User: The target is nitrate reductase from Pseudomonadota.

Target sequence: MLKTTSRNAGKIEAVRQIKDWTRERFGLDDEVPVMVAEVACGLPGCPPIETIVTFWTAPETRHAFKAFKPATDVTVDDLPPSWMKNAIISDRDDLSCC

Starting nanobody binder, numbered sequentially: EVQLVESGGGLVQAGDSLRLSCTASGRLSSNYAVAWFRQAPGKEREFVSVIFLGNGRTDYADSVRGRFSISADSAKNTVYLQMNSLKPEDTAVYYCAVTPIKRSGGLYYFKKEFHWGQGTQVTVSS

Computed backbone of the complex, before any changes:
């Protein structure tokens, strides 16, 4: 957050790219909300930053997955395959990292 | 280490049925997904069907939905793909694959960790 403007620009581009990959991977039209957020983790042995991707195919149908890396390090291979779309439905937020 | 052997392929005519089997050498636990893929000559390998062993949930590619059915027999360590109303377009080498379903902190994460069988040929003549 207090990092340089170039880091913030890189994060903004990475978030946009992850959203684009997620929409393409899971066949999501523009009306589907997609959120990408970094979450800090202070637990020993855990990566210090995790990226969480969430999208809603219906108001009560939340899909979510994470990668154990900052958004700038996420690649297309970190996304679940398309056939896992219905396996990644989450009915609860989990506050624990790692 | 899980090793997979597919069987049940063959030459059939359009409209016929076949059942493919995928048998694992090691125990398939409830935290695995087992999927079928196929590859026609000159084409990329494509998803066909998946079963999630933890809850029995299944899914299918649109091109086979309503014609193919995936199931598991945990006692035999085997997953089946029942293929009905076969079409020439279904001609391909069919592969089964297993991958662990991973969660941490209540959220799924993906690590590319597929274990592939050697494939079985299905040929559908018109």
């Amino acid at each position: 957050m207090l990092k340089t403007t170039s880091r913030n620009a890189g994060k903004i581009e990475a978030v946009r790219q992850i959203k684009d990959w997620t929409r393409e991977r899971f066949g999501l039209d523009d009306e589907v909300p997609v959120m990408v957020a970094e979450v800090a983790c202070g637990l020993p042995g855990c990566p210090p930053i995790e990226t969480i991707v969430t999208f809603w195919t219906a108001p009560e149908t939340r899909h979510a997955f994470k990668a154990f890396k900052p958004a700038t390090d996420v690649t297309v291979d970190d996304l679940p395959p398309s056939w896992m779309k219905n396996a990644i439905i989450s009915d609860r937020d989990d506050l624990s990292c790692c | 280490e899980v090793q997979l052997v597919e069987s049940g392929g063959g030459l059939v005519q359009a409209g016929d049925s076949l059942r493919l089997s995928c048998t694992a050498s090691g125990r398939l636990s409830s935290n695995y997904a087992v999927a079928w893929f196929r590859q026609a000559p000159g084409k990329e390998r494509e998803f066909v069907s998946v079963i999630f062993l933890g809850n029995g949930r299944t899914d299918y590619a649109d091109s086979v939905r309503g014609r193919f059915s995936i199931s598991a027999d945990s006692a035999k360590n085997t997953v089946y793909l029942q293929m009905n109303s076969l079409k020439p377009e279904d001609t391909a080498v069919y592969y089964c694959a297993v991958t662990p379903i991973k969660r941490s902190g209540g959220l799924y994460y993906f690590k590319k960790e597929f274990h592939w069988g050697q494939g079985t040929q299905v040929t559908v003549s018109s």

All structures and binding changes here are computed predictions, not observations.

Does swapping binder Gly106 to Ser favour or disfavour binding?

Reply: Gly106, in the CDR3 loop, only grazes target Asp94. The swap is predicted to disfavour binding. Serine rests against Asp94 and hydrogen-bonds to the target backbone at Arg92 and Asp94, so its added contacts do not explain the decline. The starting design remains the parent sequence.

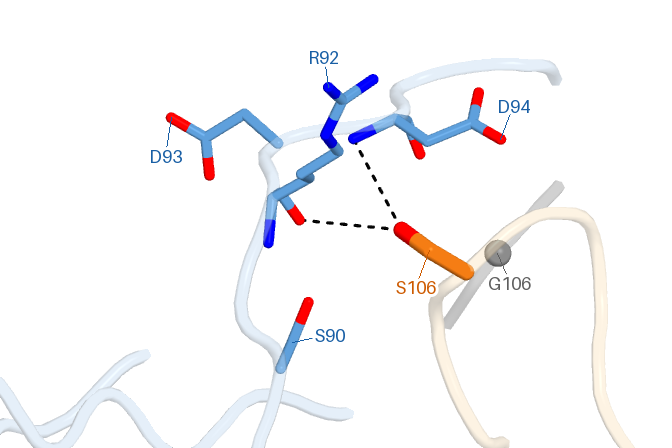
Gly106 to Ser near target Arg92 and Asp94, with the old residue gray, the new one orange and the target's residues blue. Here and below, any dashes link polar atoms that lie close in one sampled model; some don't hold up in repeat predictions, and the text doesn't count them.

User: What does binder Tyr108 to Asn do to binding?

Reply: Tyr108 in CDR3 pairs its backbone with that of target Lys66, hydrogen-bonds to the backbone of Ala87, and lies against Ala87 and Ile88. Decline is the prediction, and a large one. This design has no reliable modelled pose, but asparagine may be too small and polar to replace the ring.

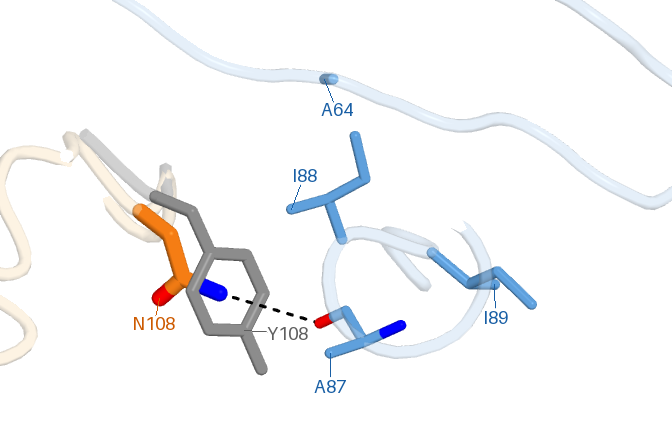
Tyr108 to Asn near target Ala87 and Ile88.

User: I'm thinking about Tyr108 to Lys for the binder. Worth it?

Reply: This removes the same ring from target Ala87 and Ile88. Probably not; binding is predicted to fall sharply. The pose is again uncertain, though a charge plausibly suits those nonpolar residues poorly.

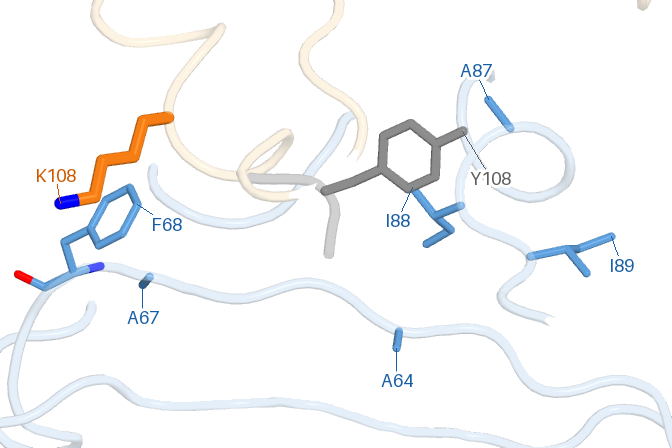
Tyr108 to Lys, overlaid on the parent's pose, near target Ala87 and Ile88.

User: Does binder Lys102 to Phe favour or disfavour binding?

Reply: Lys102 in CDR3 has no lasting contact with the target. The swap favours predicted binding, and this design becomes the parent sequence. Phenylalanine finds no consistent partner either, while binder Phe110 loses touch with target Met84. The contacts leave the gain unexplained; an effect on loop shape is possible.

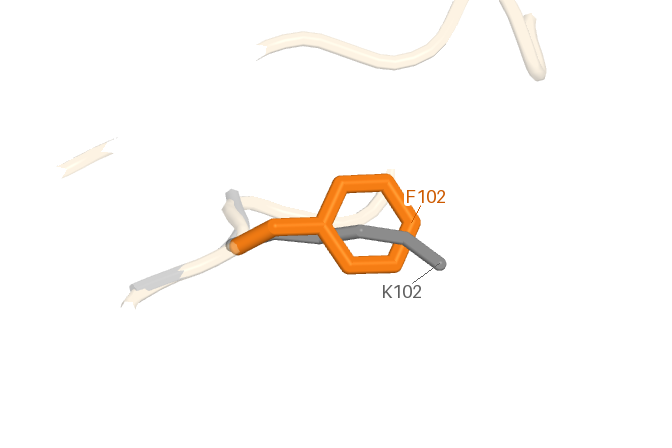
Lys102 to Phe, with no target residue near enough to draw.

User: Give me a verdict on binder Phe110 to Ile.

Reply: Phe110 in CDR3 covers target Leu79, Pro80 and Pro81. Decline, with a large loss of predicted binding. Isoleucine touches Pro80 and Met84 but gives up Leu79 and Pro81, and a new salt bridge from binder Lys112 to target Asp77 does not compensate. A flat ring probably spans the prolines better than a branched chain.

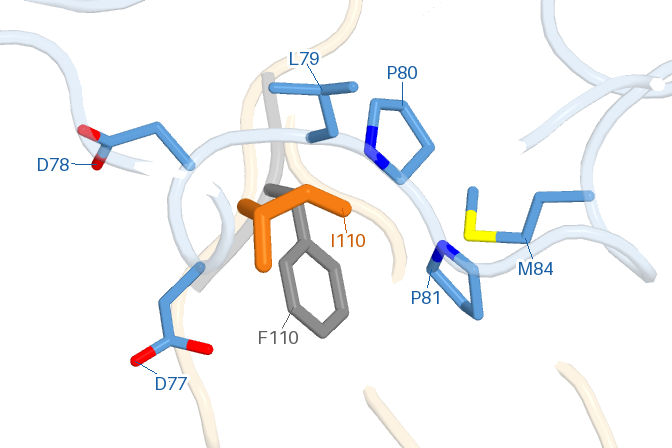
Phe110 to Ile near target Leu79, Pro80, Pro81 and Met84.

User: Is binder Tyr108 to Asp worth making?

Reply: The tyrosine sits on target Ala87 and Ile88, with its backbone bonded to Lys66. Probably not; binding is expected to drop steeply. Aspartate only brushes target Met84, Ala87 and Ile88, and the backbone pairing disappears. A short, charged side chain likely cannot hold the loop against this nonpolar patch.

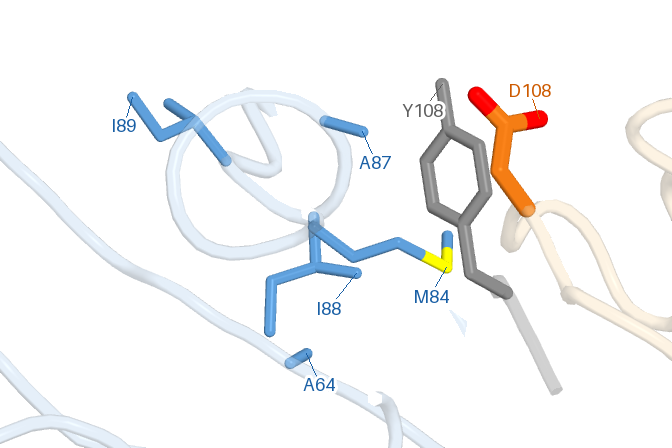
Tyr108 to Asp near target Met84, Ala87 and Ile88.

User: Does binder Leu107 to His help or hinder binding?

Reply: Leu107 in CDR3 leans on target Ile52 and Lys66. The swap is predicted to hinder binding. Histidine keeps both neighbours, so the contacts offer no clear cause, although its rigid, polar ring may be harder to accommodate.

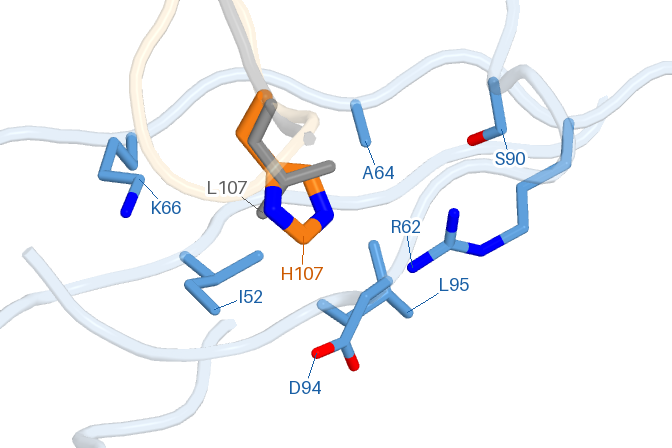
Leu107 to His near target Ile52 and Lys66.

User: Sum up binder Gly105 to Pro.

Reply: Gly105 in CDR3 skims target Lys66, Asp94, Leu95, Ser96 and Cys98. Decline, according to the prediction. Proline settles against Ser96, but its ring restricts the backbone, perhaps in a way that strains this stretch of loop.

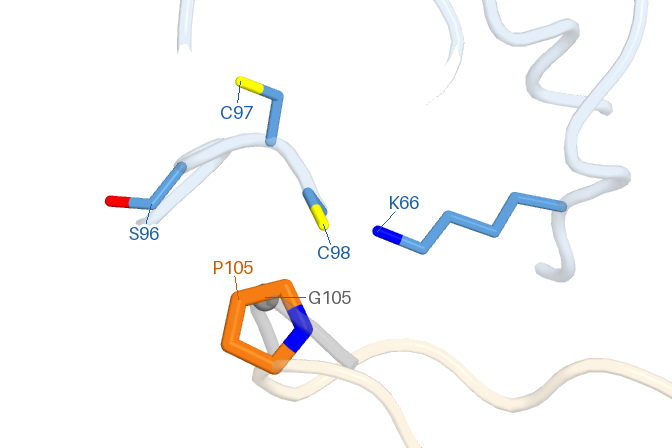
Gly105 to Pro near target Lys66, Ser96 and Cys98.

User: What about binder Tyr109 to Glu together with Lys112 to His? Worth it?

Reply: Both are in CDR3, where Tyr109 lies against target Lys66 and Phe68, and Lys112 has no stable partner. Probably not; predicted binding is far weaker. No dependable pose emerges. Losing the nonpolar contact with Phe68 could matter, but the two swaps cannot be judged separately.

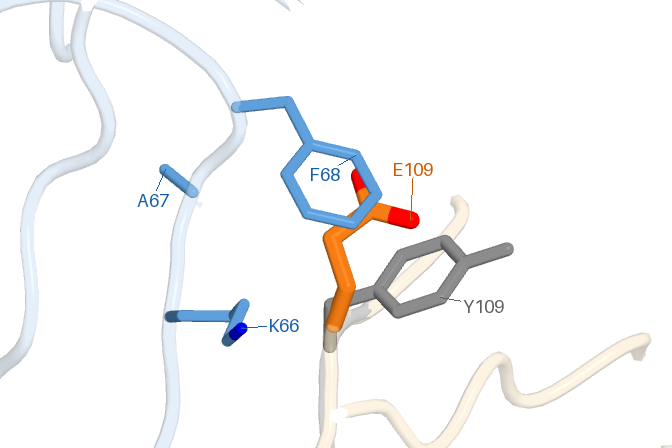
Tyr109 to Glu near target Lys66 and Phe68.

User: Does binder Gly105 to Ala favour or disfavour binding?

Reply: This glycine lightly touches target Lys66 and the target's C-terminal tail. The swap is predicted to do neither, so the parent sequence keeps glycine. Alanine adds a hydrogen bond between its backbone and that of target Cys98. A methyl group apparently fits without offering an advantage.

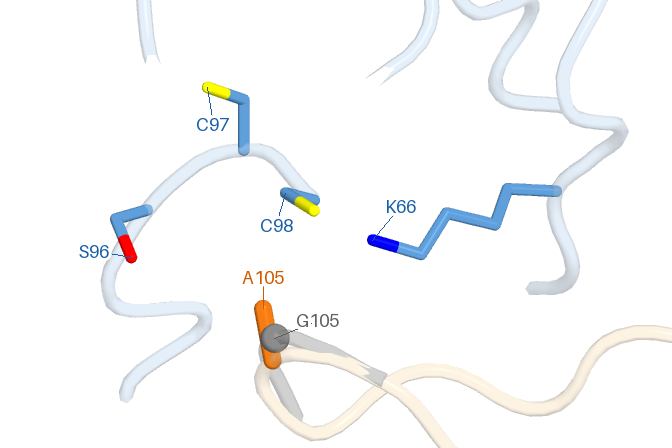
Gly105 to Ala near target Ser96 and Cys98.

User: A verdict on binder Phe52 to His plus Tyr109 to Val?

Reply: Phe52 in CDR2 contacts target Trp83 and Ala87, while Tyr109 contacts target Lys66 and Phe68. Improvement is predicted, and both swaps enter the parent sequence. Histidine keeps only Ala87, and valine keeps both of tyrosine's partners, suggesting that a ring is unnecessary at 109.

Binder Ala35 now meets target Trp83, binder Asn55 hydrogen-bonds to the backbone of target Ala87, and binder Arg57 rests on target Asn86, which loses its bond to binder Asp59. This resettling may underlie the gain, but neither swap can be credited alone.

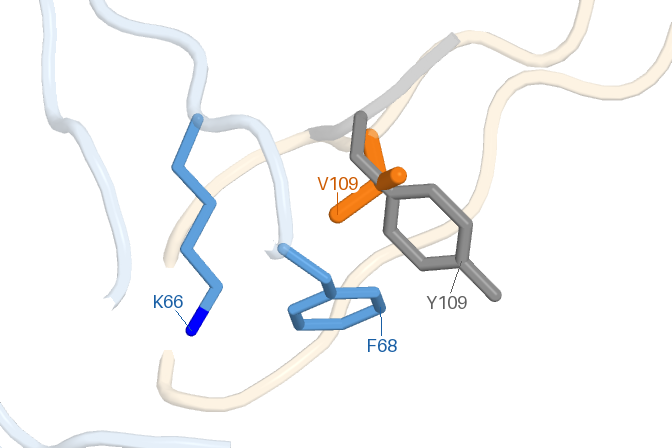
Tyr109 to Val near target Lys66 and Phe68.

User: I'm considering Leu107 to Gly in the binder. Worth it?

Reply: Leucine still sits against target Ile52 and Lys66. Probably, yes. A gain in binding is predicted, making this design the parent sequence. Glycine merely grazes target Ile52, Ala64 and Phe65, but binder Ser104 gains a hydrogen bond and packing with target Lys66, and binder Arg103 meets target Arg92. Removing bulk may let the loop settle closer, which also fits histidine's poorer showing.

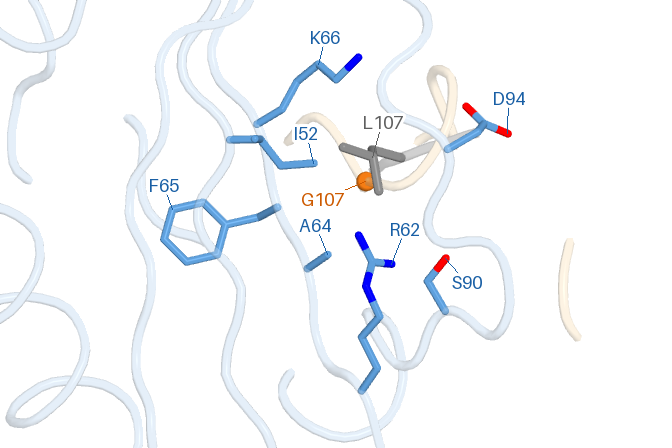
Leu107 to Gly near target Ile52, Ala64 and Lys66.

User: Is binder Tyr108 to Leu favourable for binding?

Reply: Tyr108 now pairs its backbone with target Ala64 and Lys66 and rests on Ile88. The swap strongly disfavours predicted binding. Leucine preserves those contacts and adds Ala87, but binder Asn55 and Arg57 lose their hold on target Ala87, and binder Phe102 loses a contact it has acquired with target Phe68. Being nonpolar seems insufficient; tyrosine's shape may support the surrounding interface.

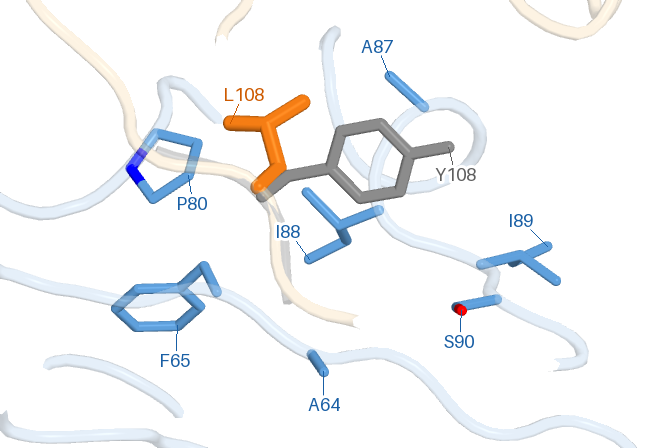
Tyr108 to Leu near target Ala64, Ala87 and Ile88.

User: What is the effect of binder Phe110 to Tyr?

Reply: In this parent, the ring spans target Leu79, Pro80, Pro81 and Met84. None is predicted, and phenylalanine stays. Tyrosine covers the same residues. Set beside the isoleucine design, this suggests that the aromatic ring matters and the hydroxyl adds little.

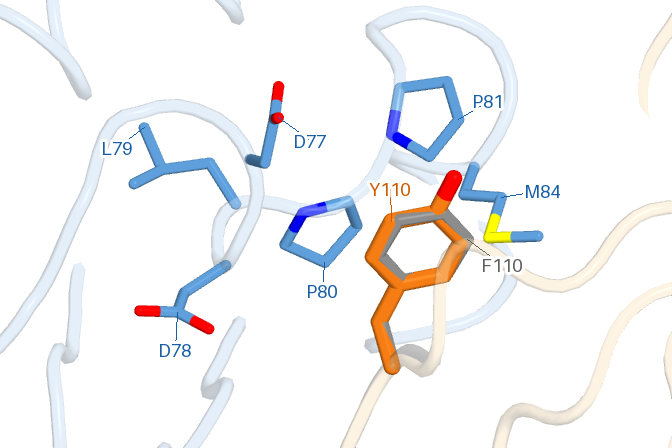
Phe110 to Tyr near target Leu79, Pro80, Pro81 and Met84.

User: Would binder Gly106 to Leu be worthwhile?

Reply: The glycine's backbone now hydrogen-bonds to target Arg62, Ser90 and Asp94. Not for binding; essentially no change is expected, and the parent stands. Leucine loses the Arg62 bond but lies against target Ile52, Asp93, Asp94 and Leu95. Salt bridges also link binder Arg57 to target Asp91 and binder Arg103 to target Asp94. As with serine in an earlier parent, added contacts bring no predicted gain, perhaps because glycine's flexibility is lost.

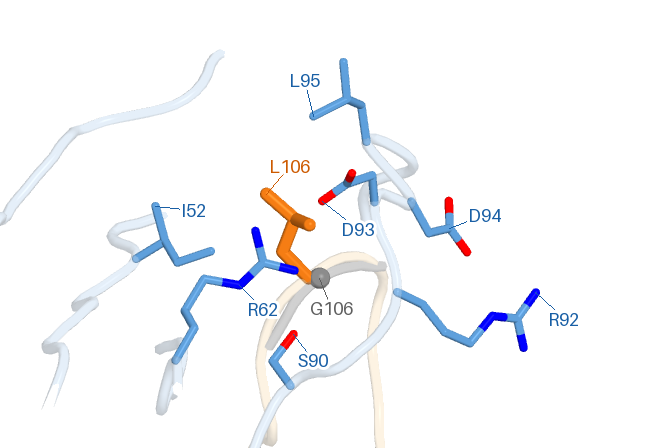
Gly106 to Leu near target Ile52, Asp94 and Leu95.

User: Do binder Arg57 to His and Tyr108 to Gln together favour or disfavour binding?

Reply: Arg57 in CDR2 lies along target Asn86, Ala87 and Ile89, while Tyr108 contacts target Ala64, Lys66 and Ile88. The pair is predicted to disfavour binding. Histidine retains only Ile89, whereas glutamine keeps the backbone pairing and Ile88. Reduced CDR2 packing or the missing tyrosine ring could be responsible.

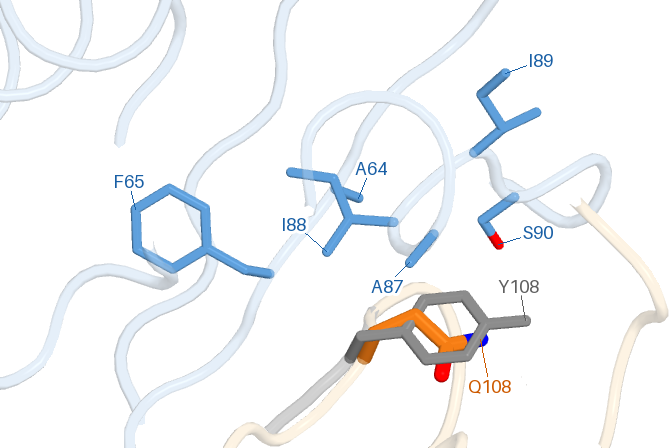
Tyr108 to Gln near target Ala64 and Ile88.

User: Describe binder Arg103 to Thr with Gly105 to Trp.

Reply: Arg103 in CDR3 touches target Arg92 despite their like charges, and Gly105 brushes target Lys66, Arg92, Asp94 and Ser96. Decline, and the predicted loss is large. Threonine makes no lasting contact, while tryptophan presses on Arg92 and Ser96 and bonds to Lys66 through its backbone. Binder Arg57 and Thr58 lose target Asn86, and binder Phe102 loses target Phe68. The bulky ring may displace the loop, though either swap could contribute.

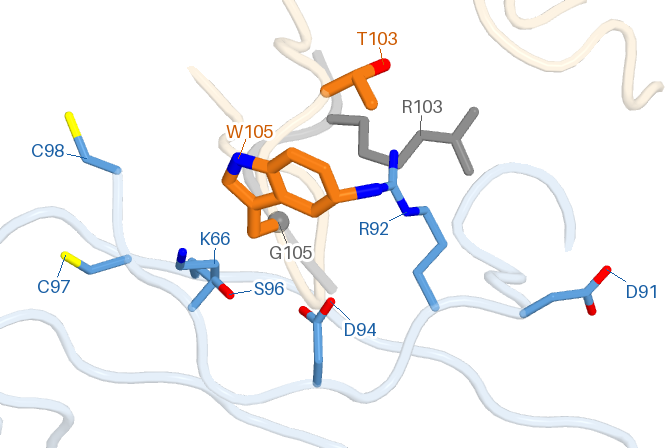
Gly105 to Trp and Arg103 to Thr near target Lys66, Arg92 and Ser96.

User: Which design is best overall?

Reply: The one carrying Phe52 to His, Lys102 to Phe, Leu107 to Gly and Tyr109 to Val. It is predicted to bind far better than the start, with a confidently modelled interface.

Its sequence: EVQLVESGGGLVQAGDSLRLSCTASGRLSSNYAVAWFRQAPGKEREFVSVIHLGNGRTDYADSVRGRFSISADSAKNTVYLQMNSLKPEDTAVYYCAVTPIFRSGGGYVFKKEFHWGQGTQVTVSS

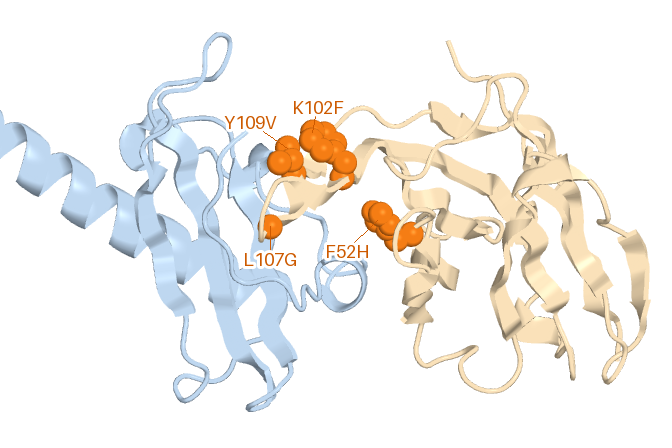
The whole complex, with the target pale blue, the binder pale orange and the changed side chains as orange spheres.

User: What does this target want from a binder?

Reply: The predictions favour aromatic rings at binder positions 108 and 110: tyrosine against target Ile88, its backbone paired with Ala64 and Lys66, and phenylalanine or tyrosine over target Leu79, Pro80, Pro81 and Met84. Binder Ala35, Phe37, Phe47, Val50 and Phe114 form a nonpolar seat for target Trp83, though no swap tests them.

They also favour a small, flexible stretch from binder Ser104 to Gly107, with the serine bonding to target Lys66. Binder Phe102 is preferred to lysine, and His52 and Val109 are favoured as a pair. In the binder, they argue against replacing Tyr108, and against isoleucine at 110, proline at 105, serine at 106 and histidine at 107. The pairs Glu109 with His112 and Thr103 with Trp105 are also strongly disfavoured.